Q: What is the target, and where is its site?

A: It is a bacterial dTTP/UTP pyrophosphatase. The site includes the basic Arg18, Arg19, Arg20 and Lys150, a strand around Val32, and the acidic Asp36, Glu39 and Asp75. All structures and outcomes here are computed, with no experimental check.

Q: Here is the target: MSTLEDPTSLVLASASPRRRDLLSQLGLRFHVAAADLDETPLRGEAADTYVLRLARAKAHAVAERFPEAWVLAADTTVALGPELLGKPADPGEARHMLRRLSGQTHAVYTGVALAGRAEAATVVRTGVTFRTLSDGEIDWYVGTGEPLDKAGAYAVQGRGGFLVASLDGSPTNVIGLPLGETLELLKRSGMRLPWSAP

And the starting antibody Fv: VH: EVKLQQSGAELVKPGASVKLSCTASGFGRSESTYHWVKQRPGQGLEWIGRIDLYDRDIKYDPKFQGKATITVDMYSNIAYLRLTSLTSEDTAVYYCGRENDDTARFLWGAGTTVTVSS VL: DIELTQSPSSVPVTLGESVSISCRSSTSLEDSNGNTELYWFLQRPGQSPQLLIYYVFNRASGVSDRFSGSGSGTDFTLRISRVEAGDFGVYYCLQTTYFPATFGSGTKLEIK

Here is the predicted structure of the unmutated complex.
Amino acid sequence: MSTLEDPTSLVLASASPRRRDLLSQLGLRFHVAAADLDETPLRGEAADTYVLRLARAKAHAVAERFPEAWVLAADTTVALGPELLGKPADPGEARHMLRRLSGQTHAVYTGVALAGRAEAATVVRTGVTFRTLSDGEIDWYVGTGEPLDKAGAYAVQGRGGFLVASLDGSPTNVIGLPLGETLELLKRSGMRLPWSAP
Amino acid sequence: EVKLQQSGAELVKPGASVKLSCTASGFGRSESTYHWVKQRPGQGLEWIGRIDLYDRDIKYDPKFQGKATITVDMYSNIAYLRLTSLTSEDTAVYYCGRENDDTARFLWGAGTTVTVSS
Amino acid sequence: DIELTQSPSSVPVTLGESVSISCRSSTSLEDSNGNTELYWFLQRPGQSPQLLIYYVFNRASGVSDRFSGSGSGTDFTLRISRVEAGDFGVYYCLQTTYFPATFGSGTKLEIK
């Protein structure tokens, strides 16, 4: 049973500190909830299909508890061509992933979904180009431990920022929530935003 | 299957140090935070501190500043709690808890009993 | 530091009855965005804590709908409908909205 004081509140269906921080930067008030879902990709699933499916699933699961609220969910993955890059299992896999990304452009996809008061979804892609990396740079970065729990073996907002030569698209998408596209989705779905004309 | 395996009971002398471990397995894609909690015999739960695995940010209750040190080994997925300058006040069960970002899963280990004997 | 005071400290309950447990904070647990990180745990005798409720209202996976959480600001309540034998133990609230995180004083639910 929902106990929201305003049943038309914004609910973020993620406990992620990064997504909470990103949404907070916009001055939005929101409640946090989460759903315990199986996030395993389907065999052969394309990155855009994968993140959209999970974002929708998260939004719908939380919206069952808050059916009159704006329930916002997101899911983010890293892809090199058709391949989804998960978390490396060990340092050797982390080195392998970083060598594959070295000097290449890969993509970060985020599905963004609304459920409850409105139904909408979108997928956002950002191209990420790495510098050509030396083995020494890769070994140093893997030695920090940062790659282990990160998709694609890096974090742009952490020590892994030094890997990146350029971004094509939303930089907040790479962190985990494409703010511009999220705001547009909320606005088009009828949510009044703090800077909107009355 | 998710689980947290804590290290075995410790019997130690006053003034010594001890390092407790908590091994995590079966946790998914979501980033996690480890919490450490103390419970003295017959007493309630006391929060010691936590480490956020994403950025390695650590927070301690001021009462445990200088007493406790939290570290992690990311590659073996083990969290540690080191306690120093042990006294009888440190005799307790120490629990590790692991909280996941996106699933709101918050699991606890079975606890490690530390007994400081004179 | 934020103090969480639970009441009652102990409550005897007959199987099948309903009970409410209170957690009162010395200051508001709502952050600037409206988020309240208030959890409820059950610790059965000789066991580690088990998560029941996260973020005031949300039941953890696998937790019976007999458990519900409510409240805001400084006042929070855990309600247990149709108490069963497995519900006896000590209930703790925990806040992580502000650091240092703090546990409540505990409420022992015991057989009447």

Numbering is sequential along each chain; H: marks heavy, L: light, and target residues have no prefix. In the first round, is H:G28L/H:Y54H a gain or a loss for binding?

A: A large predicted loss. H:Gly28 has a backbone hydrogen bond to Lys87, while H:Tyr54 lies against Arg18 and Lys150, its backbone bonding to the latter. The variant has no reliable pose, and either mutation could be responsible.

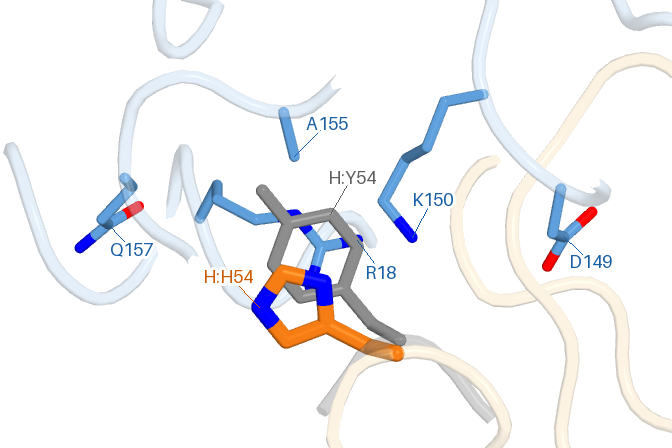
H:Y54H near Arg18, Asp149 and Lys150, with the old side chain gray, the new one orange and target residues blue. In every panel, a dashed line is a polar contact in that particular model; only those that persist from model to model count as bonds in the text.

Q: What does H:R29Y/L:F57I do to binding strength?

A: It is predicted to decrease. In CDR-H1, H:Arg29 forms salt bridges with Glu39 and Asp75 and hydrogen bonds with Tyr50, Thr76 and Lys87; tyrosine only grazes Asp149. L:57 trades Thr3 and Leu4 for His31 and Phe66. The lost charge network is the likelier cause, though untested alone.

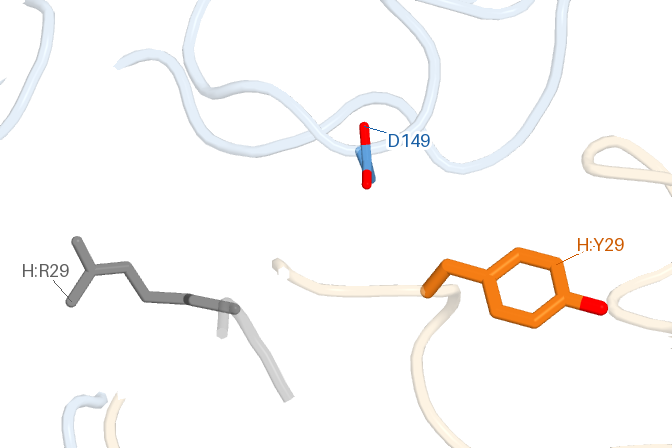
H:R29Y near Asp149, with the old binder overlaid on the new pose.

Q: If we make L:N35V, do we lose affinity?

A: No, predicted affinity rises greatly. This CDR-L1 asparagine hydrogen-bonds to the backbone of Val32, whereas valine nestles against Phe30 and Val32, a nonpolar patch that probably suits it better. L:Asn58 now bonds to that backbone, and L:Asp31 gains a salt bridge with Arg20. This becomes the best design so far.

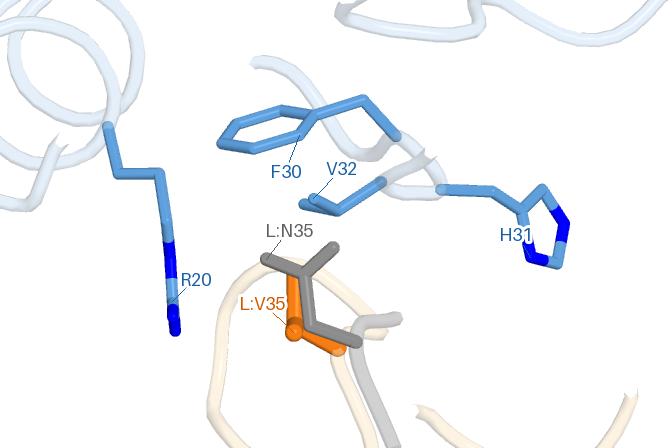
L:N35V beside Arg20, Phe30 and Val32.

Q: Does H:Y54K weaken the interaction?

A: Yes, severely, in the prediction. Lysine gives up the CDR-H2 ring's contacts with Arg18 and Lys150 for a salt bridge with Asp21. The pose shifts, and H:Arg29 loses Glu39, Asp75 and Tyr50. A positive charge may sit poorly between two basic residues.

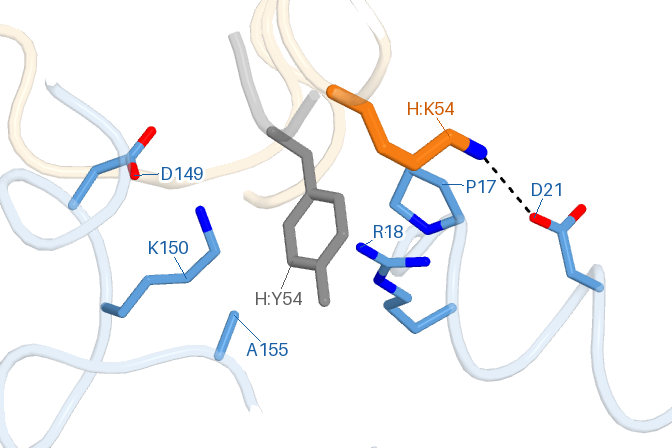
H:Y54K with Arg18, Asp21 and Lys150.

Q: Is H:D101S/L:E37K a worse binder than the best design so far?

A: Yes, far worse, as modelled. H:Asp101 lies along Ala15 to Pro17 and pairs with Arg18, while L:Glu37 pairs with Arg20. No dependable pose remains. Removing one negative charge and reversing another plausibly disfavors this basic helix, but their shares are unknown.

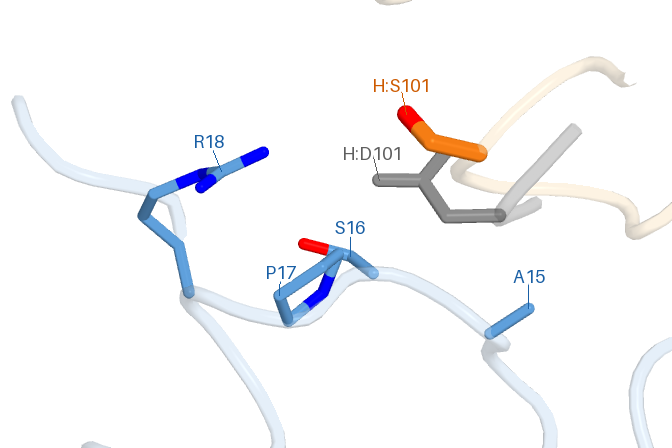
H:D101S near Ala15, Ser16, Pro17 and Arg18.

Q: Does H:E31Q/L:Y55I make the binder stickier?

A: No, it is predicted to be much less sticky, and its placement is uncertain. Glutamine lacks the charge for H:Glu31's salt bridge with Arg18. Isoleucine lacks the hydroxyl of L:Tyr55, which bonds to Arg20 and rests on Val32. Either could matter.

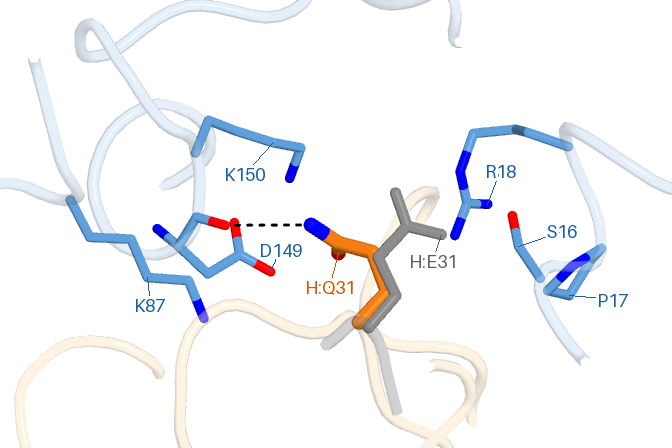
H:E31Q near Arg18, Lys87 and Asp149.

Q: Is H:Y54R/L:N33Q a gain or a loss?

A: A heavy computed loss, without a trustworthy pose. Arginine replaces the ring beside Arg18 and Lys150. Glutamine lengthens L:Asn33, which fits against Ser24 and Phe30 and bonds to the backbones of Leu28 and Phe30. Charge repulsion and a spoiled fit are both possible.

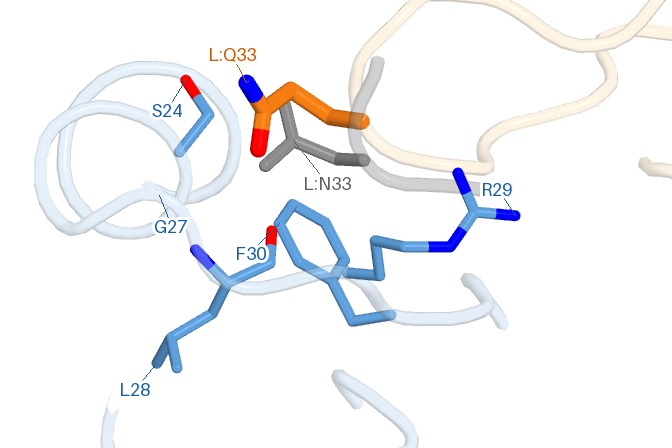
L:N33Q near Ser24, Leu28 and Phe30.

Q: How does L:S32E affect binding strength?

A: Predicted strength is essentially unaffected, so the serine stays. Both side chains merely brush the target's Arg29, and the new charge finds no partner. Elsewhere, contacts from H:Met74 to Asp149 and H:Asp102 to Lys58 drop out at no apparent cost.

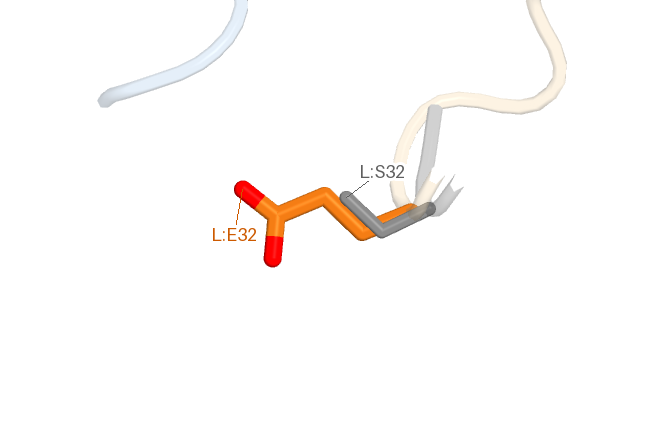
L:S32E, with no target residue close enough to draw.

Q: Do we lose affinity with H:Y54M?

A: Yes, expected affinity falls steeply. Methionine still touches Arg18 but loses Lys150, and H:Arg29 again loses Glu39, Asp75 and Tyr50. Since a neutral replacement also suffers, charge cannot be the whole story; tyrosine's broad ring may brace the heavy chain in place.

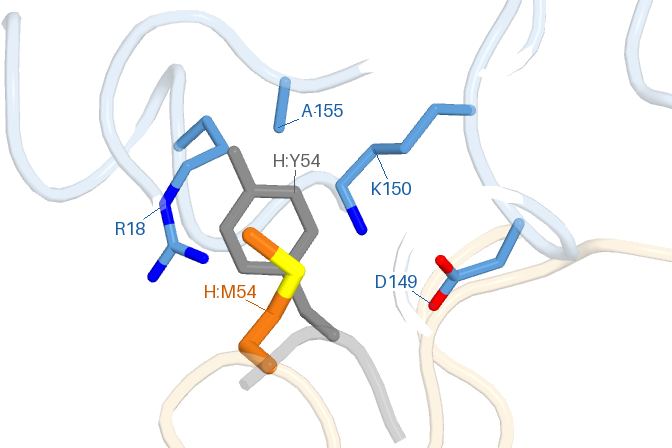
H:Y54M near Arg18, Asp149 and Lys150.

Q: Does H:G28I weaken the interaction?

A: Yes, the modelled interaction weakens. Glycine by now only skims Lys87, and isoleucine makes no lasting contact. Next door, H:Arg29 loses its bond to Tyr50. A branched side chain may restrict a loop that needs glycine's flexibility.

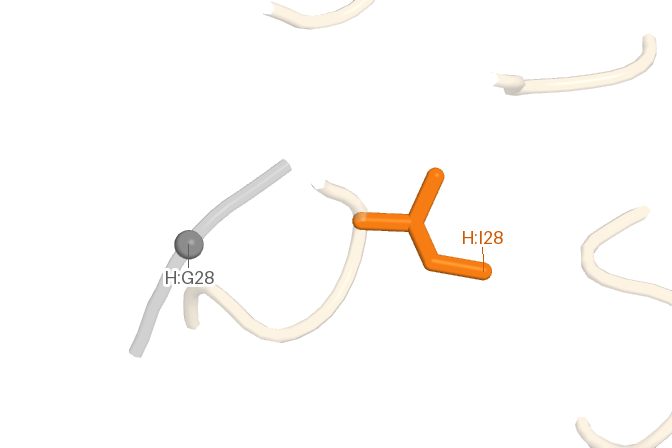
H:G28I, with the old binder overlaid on the new pose and no target residue near enough to draw.

Q: Does H:D102E/L:F57P bind worse than the best design so far?

A: No, it is predicted to bind better, and both mutations carry forward. In CDR-H3, glutamate keeps aspartate's links to Ser14 and Lys58, still near the like-charged Glu39. It adds a salt bridge with Arg19 and takes over H:Asp101's backbone bond to Ala15. L:57 leaves Leu4, His31 and Phe66 for Ser2 and Thr3. Glutamate's longer reach may help, but neither mutation is isolated.

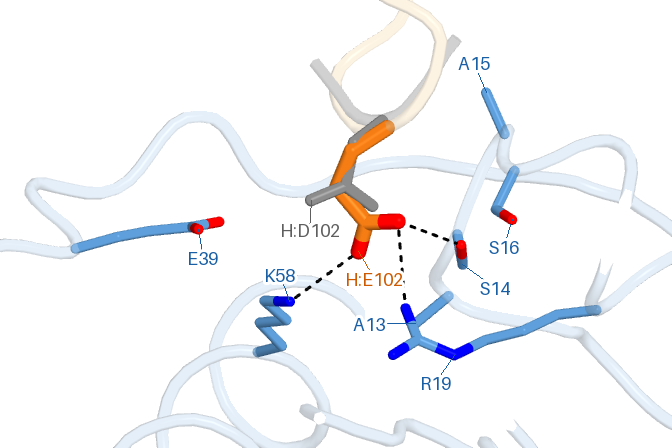
H:D102E among Ser14, Ala15, Arg19, Glu39 and Lys58.

Q: Is the binder stickier with H:R56L/H:R105K?

A: No, about equally sticky in the prediction, so neither is kept. H:Arg56 hardly reaches Gly145, and leucine hardly reaches Thr144. At H:105, lysine preserves the salt bridge with Asp36, suggesting that either positive side chain serves.

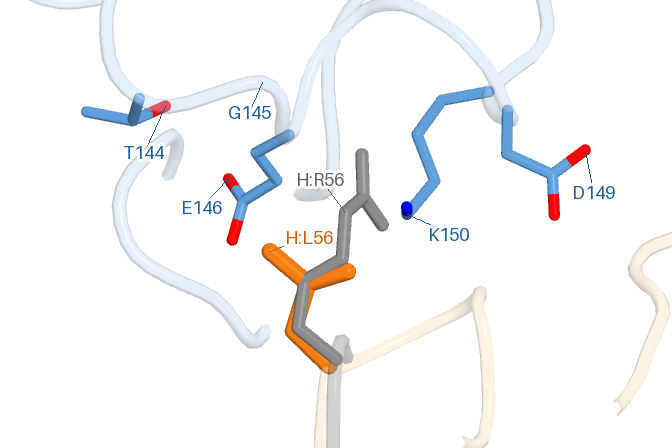
H:R56L near Thr144, Gly145 and Glu146.

Q: Is L:S32I/L:T36V a gain or a loss?

A: A predicted wash, and neither is adopted. Isoleucine, like serine, just skirts the target's Arg29, and L:36 has no steady contact before or after. The added nonpolar surface apparently finds nothing to cover.

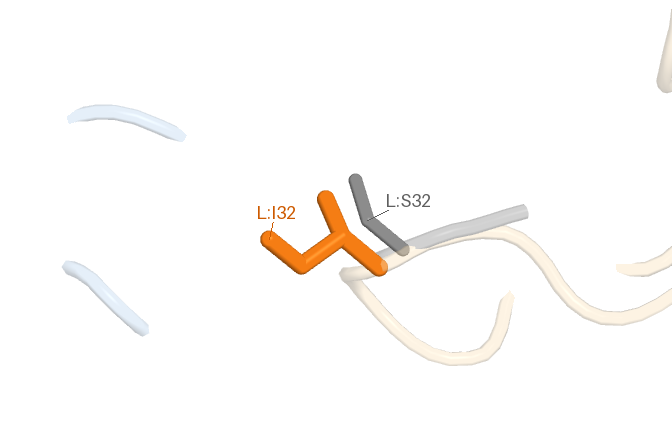
L:S32I, with no target residue within drawing range.

Q: What is the impact of H:N100D/H:F106I on binding strength?

A: Computed strength increases, making this the best design so far. Neither CDR-H3 position steadily touches the target before or after, and H:Thr103 loses its contact with Asp36. The contacts do not explain the gain; an effect on loop shape is only a guess.

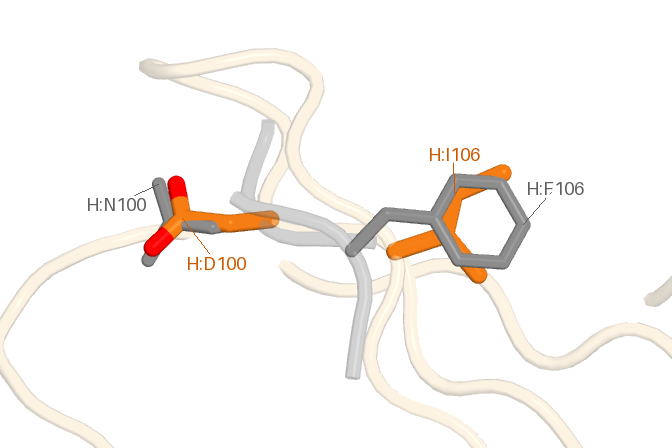
H:N100D/H:F106I, with no target residue close enough to show.

Q: If we make H:A104F/L:Y55L, do we lose affinity?

A: Yes, predicted affinity drops sharply. Alanine scarcely meets Ala15, whereas phenylalanine presses on Ala15 and Val32. Leucine keeps L:Tyr55's contact with Val32 but loses its bond to Arg20. H:Arg29 also lets go of Tyr50, and H:Glu102 loses its Ser14 bond. Crowding may compound the missing hydroxyl.

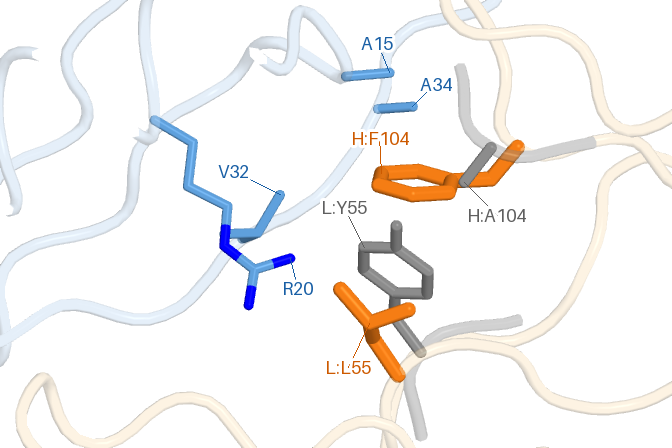
H:A104F/L:Y55L with Ala15, Arg20, Val32 and Ala34.

Q: Does L:Y55M/L:S61N weaken the interaction?

A: Yes, it is expected to. Methionine touches Val32 without bonding to Arg20, and L:Asp31 loses its salt bridge to that arginine. L:61 touches Asp36 either way. Every replacement of L:Tyr55 lacks the hydroxyl and fares worse, though always alongside another mutation.

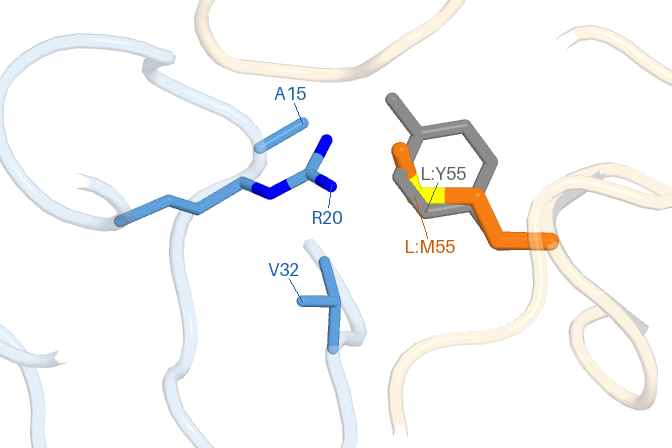
L:Y55M near Ala15, Arg20 and Val32.

Q: Which design is best overall?

A: The one combining L:N35V, H:D102E/L:F57P and H:N100D/H:F106I. It is predicted to bind far better than the start, with a confidently modelled interface.

Its sequence: VH: EVKLQQSGAELVKPGASVKLSCTASGFGRSESTYHWVKQRPGQGLEWIGRIDLYDRDIKYDPKFQGKATITVDMYSNIAYLRLTSLTSEDTAVYYCGREDDETARILWGAGTTVTVSS VL: DIELTQSPSSVPVTLGESVSISCRSSTSLEDSNGVTELYWFLQRPGQSPQLLIYYVPNRASGVSDRFSGSGSGTDFTLRISRVEAGDFGVYYCLQTTYFPATFGSGTKLEIK

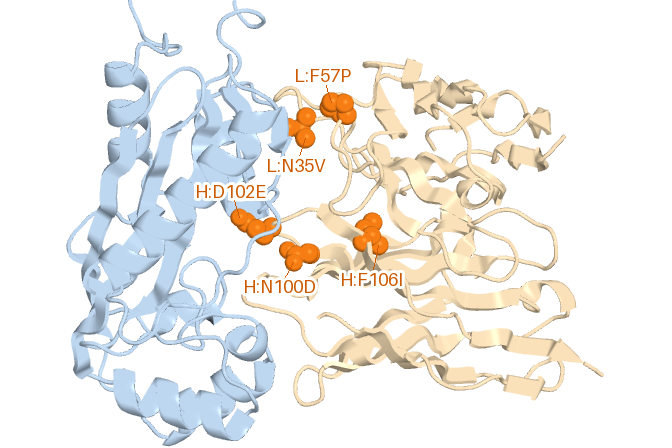
The final complex, with the target pale blue, the binder pale orange and side chains that differ from the start as orange spheres.

Q: What does this target want from a binder?

A: The predictions favor acidic side chains facing its basic residues: H:Glu31 at Arg18, H:Glu102 at Arg19 and Lys58, and L:Asp31 and L:Glu37 at Arg20. Its acidic residues suit positive partners, with arginine at H:29 for Glu39 and Asp75, and arginine or lysine at H:105 for Asp36.

They also favor tyrosine at H:54 against Arg18 and Lys150, and at L:55 between Arg20 and Val32. Valine at L:35, covering Phe30 and Val32, gives the clearest single gain, while L:Asn33 bonds to the backbone nearby. L:32 tolerates change without benefit.

Avoid replacing either tyrosine or H:Arg29, adding bulk at H:28 and perhaps H:104, or removing negative charge opposite Arg18 and Arg20. Only the warnings about H:54 and H:28 rest on single mutations; the others are inferred from pairs.